The binder covers a surface of an ABM domain-containing protein where a helix lies beside a β-strand. The helix presents a mixture of nonpolar and charged side chains, while the strand offers both side chains and backbone groups.

Target sequence: MNIYLSAVFHIKENSMMDAIELLKKLVIETRREKGCIQYDLYEDNRNKGVFFIHENWESNEDLHNHQVSDHMMKFREAIVSLTENPTLVYAGNKLF

Starting binder, a helical miniprotein of 78 residues: SKMKELKELFELVLKLTAKAKKILGPKYNESAATNLYELVVLLRKKGKSPEEIKKIVEEIVKEPELIVEKVKEEMKKQ

The predicted pose of the binder on its target:
């Protein structure tokens, strides 16, 4: 059963260059992981500092291995001081 | 180490949500584990001890159908 997530980051205005670098690095590393079907980074068209990632994982186990991976842990440590608000995570079922 | 503690909390989340999934079957919200991972990260940054975080996570999972709602409520308190 595929797992579908969207993660929304709210980045402080003065941290956008640093955050984009971290987010791009996260995407590159995550796309190499077992079970990563989709991991795409977007910048919101209207709200400055808002970025989102659409994710698709082959299994819950693969998603877990991503969450505990060294690179994801390092990303979490680095990004927290750059965010205005906690990251919002949406998980859902594919309807169409 | 701090990373080891965080990994242990994430393993607890996986274990507890696997039990919730077995209980709920098709009703299980697949976002439950991810929401709990983010809560663990937040509580840790707010200075909660691993023991305090474990207690909060275990309490939330007691109501398997409400995990995501309870996580959102807990995040608002922080």
């Amino acid at each position: 059963m595929n797992i579908y997530l969207s993660a929304v980051f709210h980045i402080k205005e003065n941290s956008m260059m640093d955050a984009i670098e971290l987010l791009k690095k996260l995407v590159i590393e995550t796309r190499r992981e077992k079970g990563c079907i989709q991991y795409d980074l977007y910048e919101d068209n209207r709200n400055k500092g808002v970025f989102f990632i659409h994710e698709n994982w082959e299994s819950n186990e693969d998603l877990h291995n991503h969450q505990v991976s060294d690179h994801m842990m390092k990303f979490r440590e680095a990004i927290v001081s750059l965010t205005e608000n906690p990251t919002l995570v949406y998980a859902g079922n594919k309807l169409f | 180490s701090k990373m080891k503690e965080l990994k242990e909390l994430f393993e607890l989340v996986l274990k507890l949500t696997a039990k919730a999934k077995k209980i709920l079957g098709p009703k299980y919200n697949e976002s439950a584990a991810t929401n709990l991972y983010e809560l663990v990260v937040l509580l840790r940054k707010k200075g909660k001890s691993p023991e305090e975080i474990k207690k909060i996570v275990e309490e939330i999972v007691k109501e398997p159908e409400l995990i995501v709602e309870k996580v959102k409520e807990e995040m608002k308190k922080q």

At the outset, Met3, Leu6, Lys7 and Phe10 of the binder's first helix gather around target Met73. Its second helix reaches Arg76 and Val80 on the target helix, and Val89 and Ala91 on the strand. All structures and outcomes here are computed predictions, with no measurement of binding behind them. Each mutant is made from the best design so far and compared with it.

## Mutant 1: L6F

The swap L6F, in the binder's first helix, leaves predicted affinity about the same. Leu6 rests against target Met73, whereas the larger phenylalanine lies against target Glu77. One contact appears to substitute for the other, and leucine stays.

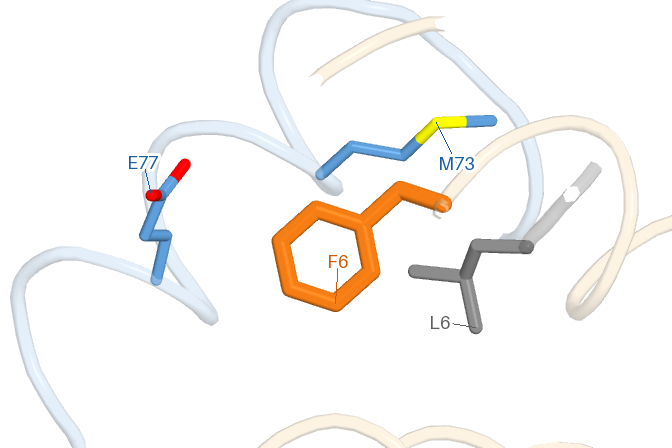
L6F, with the old side chain in gray, the new one in orange, and target Met73 and Glu77 in blue. Each close-up shows one of several predicted models, with close polar atoms joined by dashes; only those that persist from model to model count as bonds in the text.

## Mutant 2: V57I

The calculation is indifferent to V57I, in the third helix. Neither valine nor isoleucine makes a lasting contact with the target, and the extra methylene group seems easily accommodated. The swap is not kept.

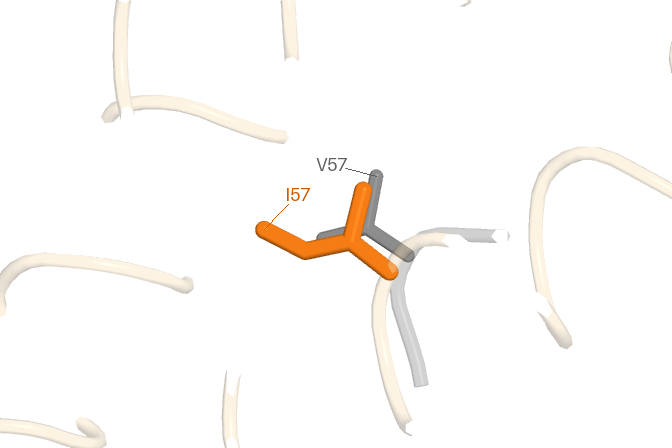
V57I, with no target residue near enough to be drawn.

## Mutant 3: V41R

V41R, in the second helix, brings a predicted loss. Val41 sits against target Arg76, but with arginine here the binder cannot be placed on the target with confidence. Crowding and repulsion between the two arginines are plausible causes, although so uncertain a structure cannot confirm either. Valine remains.

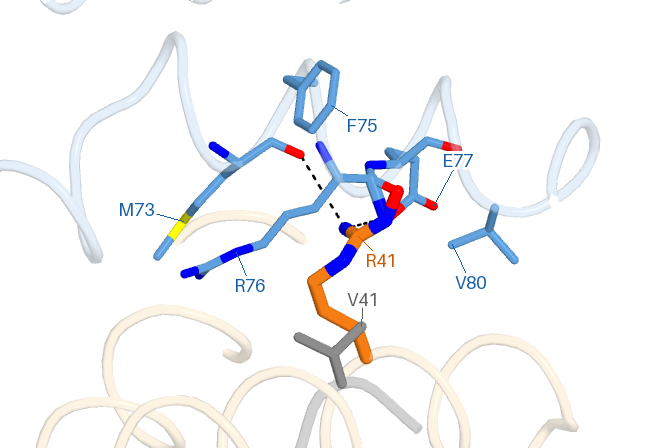
V41R with target Met73, Phe75, Arg76, Glu77 and Val80.

## Mutant 4: L6I

With L6I, no appreciable change in affinity is expected. Isoleucine touches target Met73 just as leucine does. Together with L6F, this suggests that the position accepts nonpolar side chains of several shapes. Leu6 is retained.

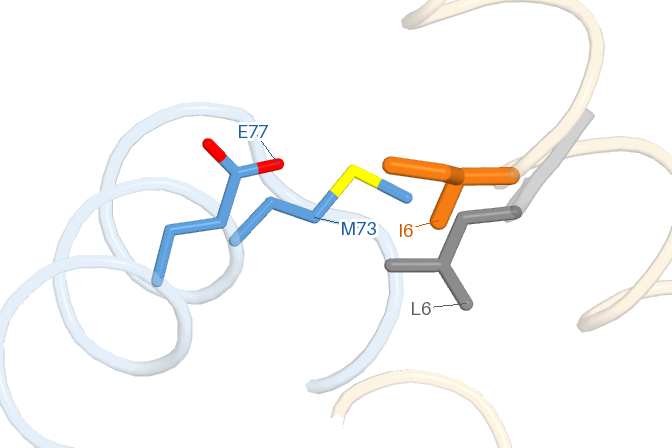
L6I beside target Met73 and Glu77.

## Mutant 5: K21M

K21M, late in the first helix, is predicted to be neutral. Lys21 has no stable partner, while methionine settles against target Asn60. Binder Thr34 and Lys45 gain hydrogen bonds to target Gln67 and the Val80 backbone, respectively, but binder Glu30 loses its bond to Asn60 and some packing disappears elsewhere. These changes may cancel, and the starting design stands.

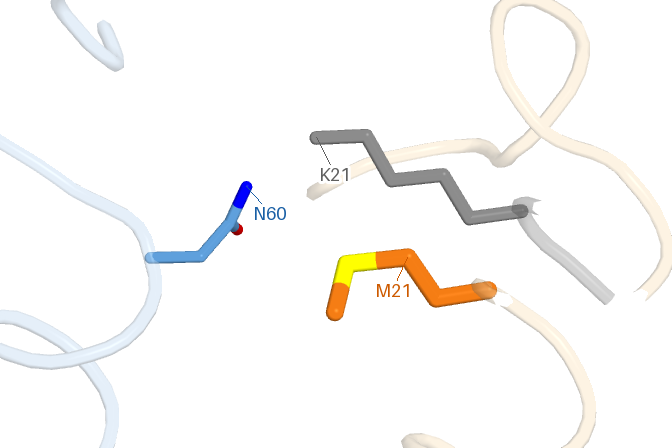
K21M next to target Asn60.

## Mutant 6: E38Y

The swap E38Y, in the second helix, gives a large predicted gain. Glu38 forms a salt bridge with target Arg76 and touches Val89. Tyrosine gives up the charge pair and lies against target Arg76, Thr87 and Val89, its broad ring apparently spanning helix and strand.

The binder also shifts: its Ser31 now hydrogen bonds to the backbone of target Val89, while its Phe10 leaves target Gln67 and Val68. The benefit may therefore owe as much to the new placement as to the ring. This becomes the best design so far.

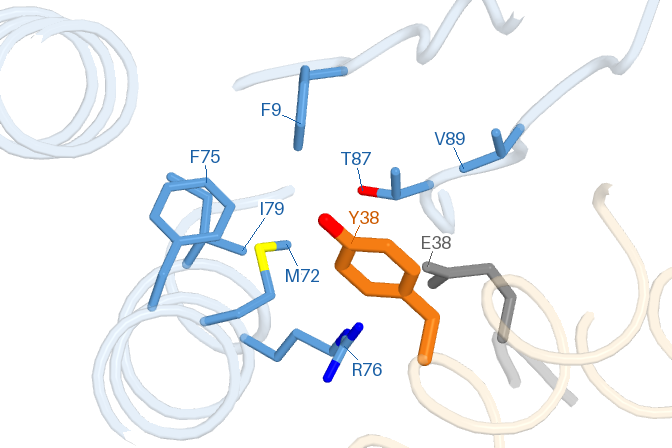
E38Y among target residues including Arg76, Thr87 and Val89.

## Mutant 7: S31V

S31V, near the start of the second helix, is strongly disfavored by the calculation. Valine still touches target Val89, Tyr90 and Ala91, but the hydrogen bond from serine to the Val89 backbone is gone. Binder Asn35 loses its own bond to that backbone too. Nonpolar contact seems a poor substitute for polar pairing with the strand, and Ser31 stays.

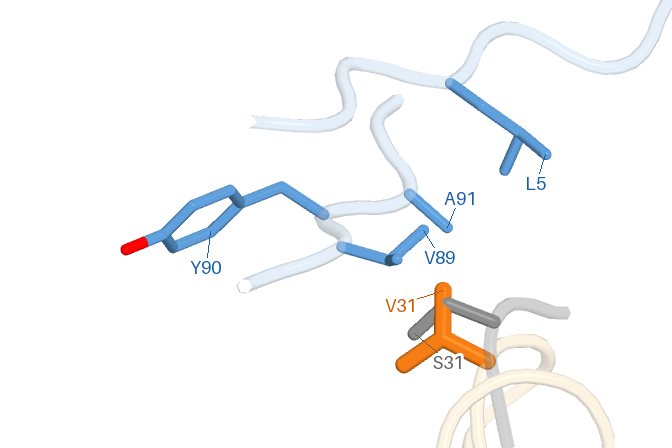
S31V with target Leu5, Val89, Tyr90 and Ala91.

## Mutant 8: S31L

S31L is expected to reduce affinity sharply. Leucine touches target Val89 and Tyr90 but not Ala91, and the hydrogen bonds from binder positions 31 and 35 to the Val89 backbone again vanish. Since differently shaped nonpolar residues fare alike, serine's small size and hydroxyl group are probably what suit this site. Serine is kept.

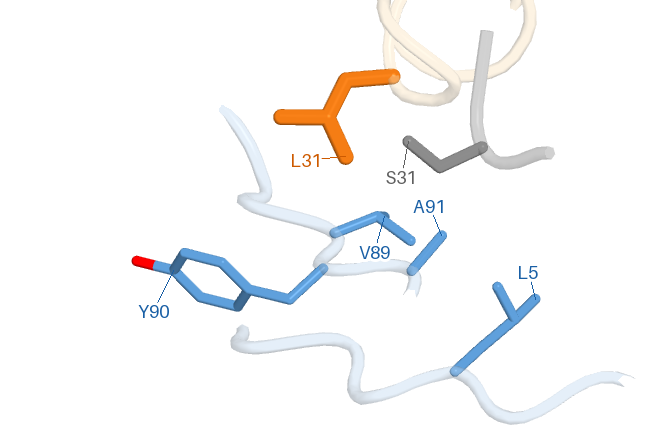
S31L with target Leu5, Val89, Tyr90 and Ala91.

## Mutant 9: K7Q

Predicted affinity hardly moves with K7Q, in the first helix. Glutamine preserves the contact with target Met73 but cannot make lysine's salt bridge to target Asp70, and binder Leu6 loses its packing. The salt bridge seems to contribute little, as is common when water competes for the charges. Lys7 remains.

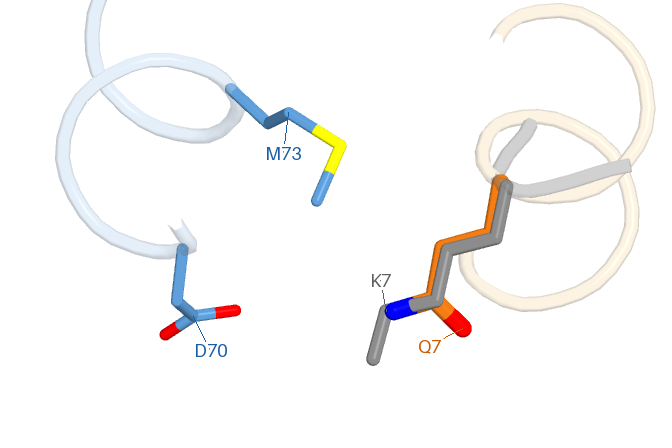
K7Q near target Asp70 and Met73.

## Mutant 10: Y38P

A large predicted loss follows from Y38P. Tyr38 lies against target Arg76, Thr87 and Val89, whereas proline holds no steady contact. Proline also lacks the amide hydrogen needed for helical hydrogen bonding, so it may distort the second helix as well as leave a gap. Tyrosine is retained.

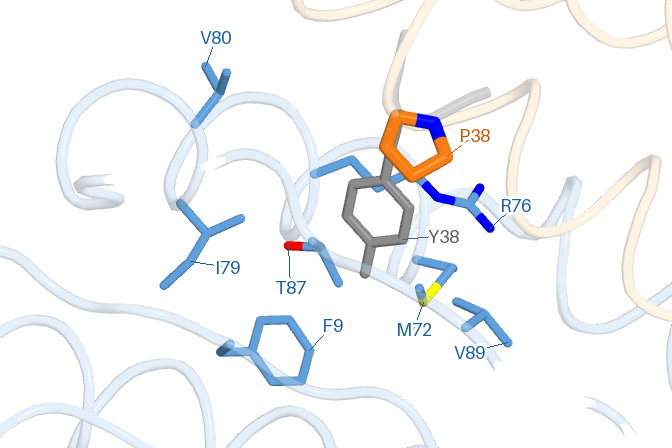
Y38P among target residues including Arg76, Thr87 and Val89.

## Mutant 11: K21L

The calculation strongly disfavors K21L. In the current design, Lys21 hydrogen bonds to target Asn60. Leucine finds no lasting partner, and binder Ser31, Thr34 and Asn35 lose packing against target Ala91, Gln67 and Val89, respectively. The neutral K21M swap came before lysine had this bond, so the position may matter more since the binder shifted. Lysine stays.

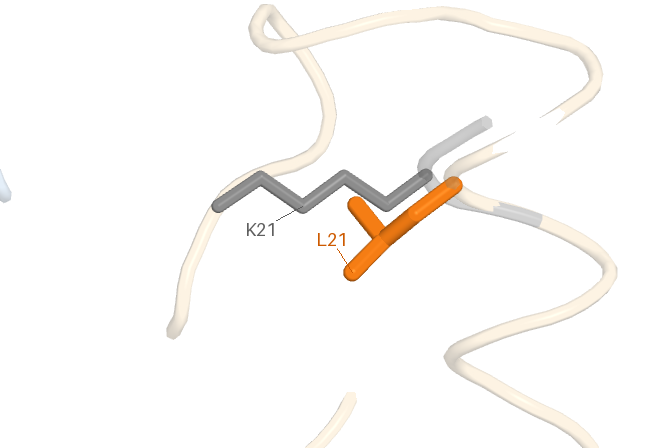
K21L, with the old binder overlaid on the new pose and no target residue close enough to draw.

## Mutant 12: M75D

M75D, in the binder's fourth helix, is expected to enhance affinity. Met75 rests on Pro86 in a target loop, while aspartate has no persistent target contact. The binder moves, bringing its Leu14 against target Gln67 and its Glu30 against target Val89 and Ala91, at the cost of some packing by its Leu6 and Ser31.

No contact of the aspartate explains the result, but releasing Pro86 may let the other helices settle better. Asp75 is carried forward alongside Tyr38.

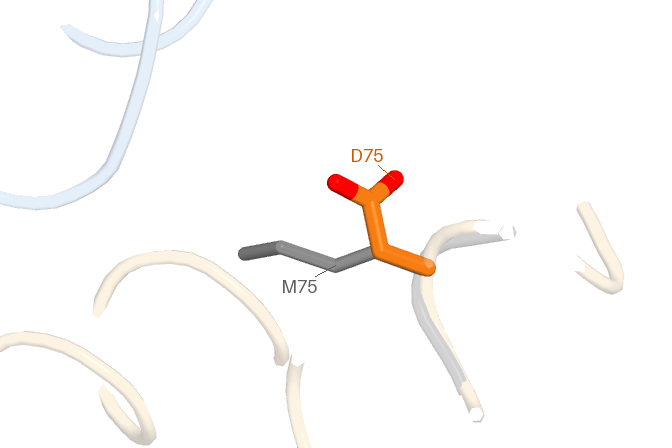
M75D, with the old binder overlaid on the new pose and no target residue within drawing range.

## Mutant 13: E11N

E11N, in the first helix, yields neither a predicted gain nor a loss. Glu11 only grazes target Val68, and asparagine merely brushes Val68 and Met73. With so little engagement, the negative charge appears dispensable in this design. The swap is set aside.

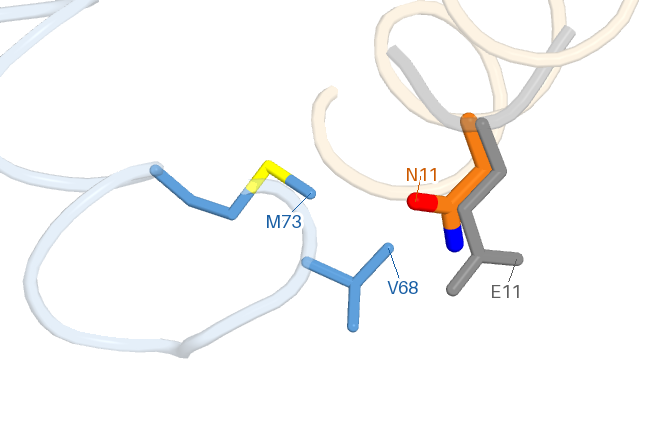
E11N near target Val68 and Met73.

## Mutant 14: E11W

E11W is expected to leave affinity much as it is. The large indole makes fuller contact with target Val68 than glutamate does. Binder Leu14 trades target Gln67 for Val68, and a hydrogen bond to the target Thr87 backbone passes from binder Thr34 to Asn35. The added bulk seems mostly to rearrange contacts, and Glu11 stays.

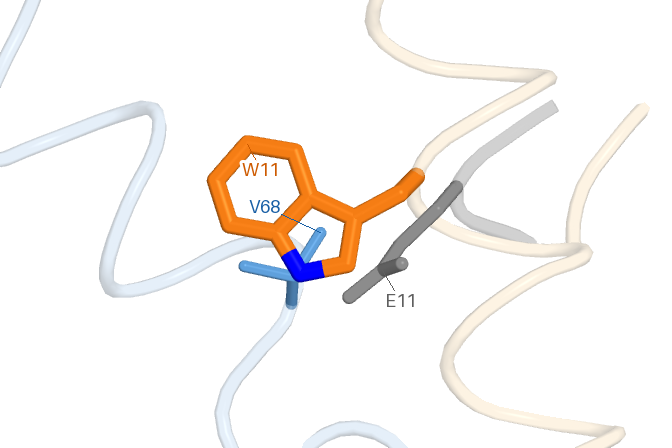
E11W beside target Val68.

## Mutant 15: F10R

F10R, in the middle of the first helix, produces a large predicted loss. Phe10 lies against target Met73 and Arg76. Arginine keeps the Met73 contact and forms a salt bridge with target Asp70, but the binder shifts and its Leu14 comes away from target His64 and Gln67. A new charge pair apparently cannot replace an aromatic ring seated on nonpolar atoms. Phenylalanine is kept.

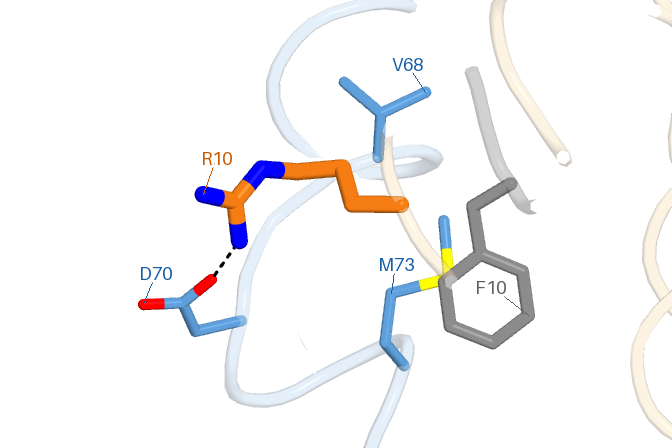
F10R with target Val68, Asp70 and Met73, the old binder overlaid on the new pose.

## Mutant 16: Y37M

Y37M, in the second helix, is favored by the calculation. Both side chains lie against target Arg76, so the differences appear elsewhere. Binder Leu6 regains target Met73, binder Glu11 hydrogen bonds to target His64, and binder Asn35 takes over from Thr34 in bonding to the target Thr87 backbone. The slimmer, more flexible methionine may allow both helices to fit more closely. Met37 joins the best design so far.

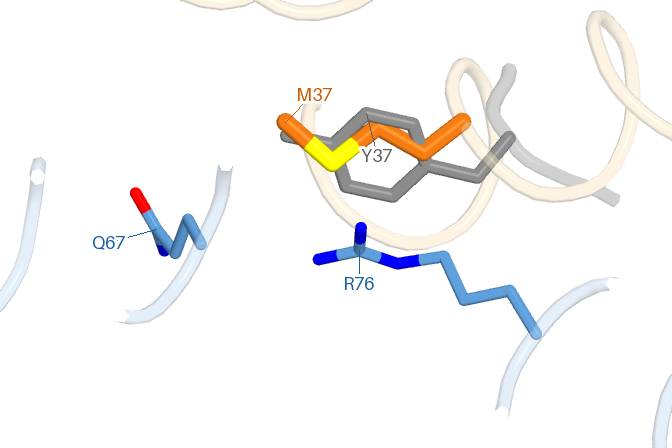
Y37M with target Gln67 and Arg76.

## Mutant 17: L14D

The swap L14D, in the first helix, is expected to reduce affinity. Leu14 touches target His64 and Gln67. Aspartate stays against His64 and adds a hydrogen bond to it, but no longer reaches Gln67. That bond probably fails to repay the lost packing and the cost of stripping water from a carboxylate. Leucine remains.

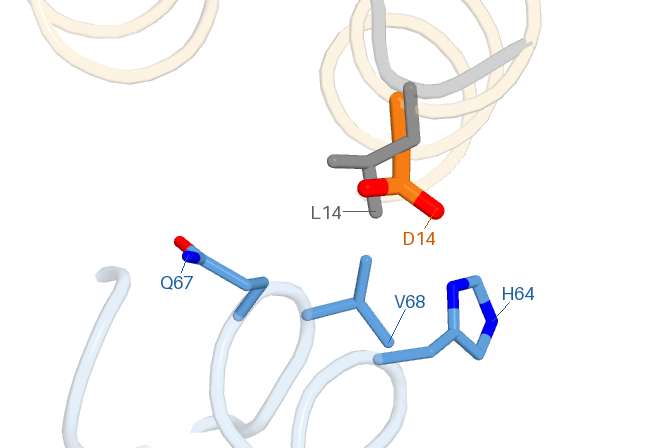
L14D with target His64, Gln67 and Val68.

## Mutant 18: Y38E

Y38E, which restores the starting residue, gives a predicted gain. Tyr38 by now lies against target Arg76, Ile79 and Val80. Glutamate instead hydrogen bonds to both the backbone and the side chain of target Thr87, rather than resuming its original salt bridge with Arg76. The intervening swaps and shifts have probably placed the carboxylate within reach of new partners. Glu38 is adopted.

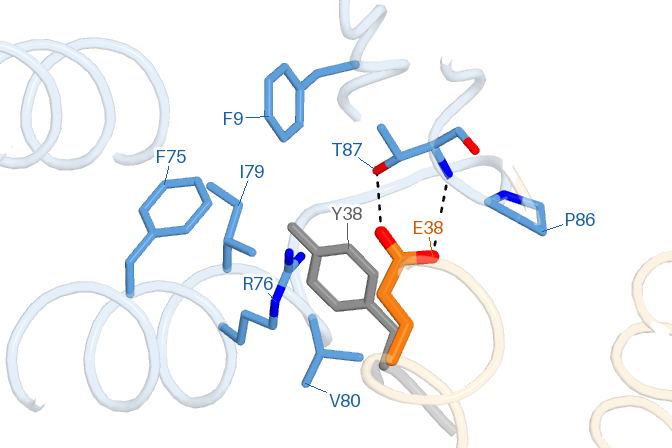
Y38E among target residues including Arg76, Ile79, Val80 and Thr87.

## The resulting design

Mutant 18 is the best overall, with a large predicted gain over the start and a confidently modelled interface. Because position 38 has returned to glutamate, it differs from the starting binder only by Y37M and M75D.

Final sequence: SKMKELKELFELVLKLTAKAKKILGPKYNESAATNLMELVVLLRKKGKSPEEIKKIVEEIVKEPELIVEKVKEEDKKQ

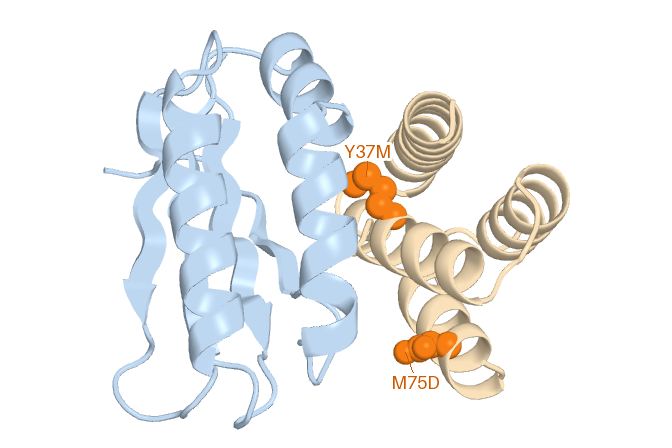
The final complex, with the target in pale blue, the binder in pale orange, and side chains that differ from the start as orange spheres.

## What the target asks of a binder

Along the target helix, the predictions favor nonpolar packing: an aromatic ring at binder position 10 against Met73 and Arg76, leucine at 14 against His64 and Gln67, methionine at 37 against Arg76, and a compact valine at 41 among Arg76, Glu77 and Val80. Binder positions 6, 7 and 11 tolerate the swaps tried, as does position 57, away from the interface.

Along the target strand and its preceding loop, the predictions favor hydrogen bonds, from a small binder Ser31 to the Val89 backbone and from binder Asn35 and Glu38 to Thr87. Position 38 depends on context, with tyrosine preferred in the starting design and glutamate once Met37 and Asp75 are present. At binder position 75, aspartate is favored over methionine despite giving up a contact.

The calculation disfavors arginine at binder positions 10 and 41, aspartate at 14, larger nonpolar residues at 31, proline at 38, and leucine in place of a Lys21 that bonds to target Asn60. A new salt bridge or hydrogen bond is not expected to help where it displaces the nonpolar packing at positions 10 and 14.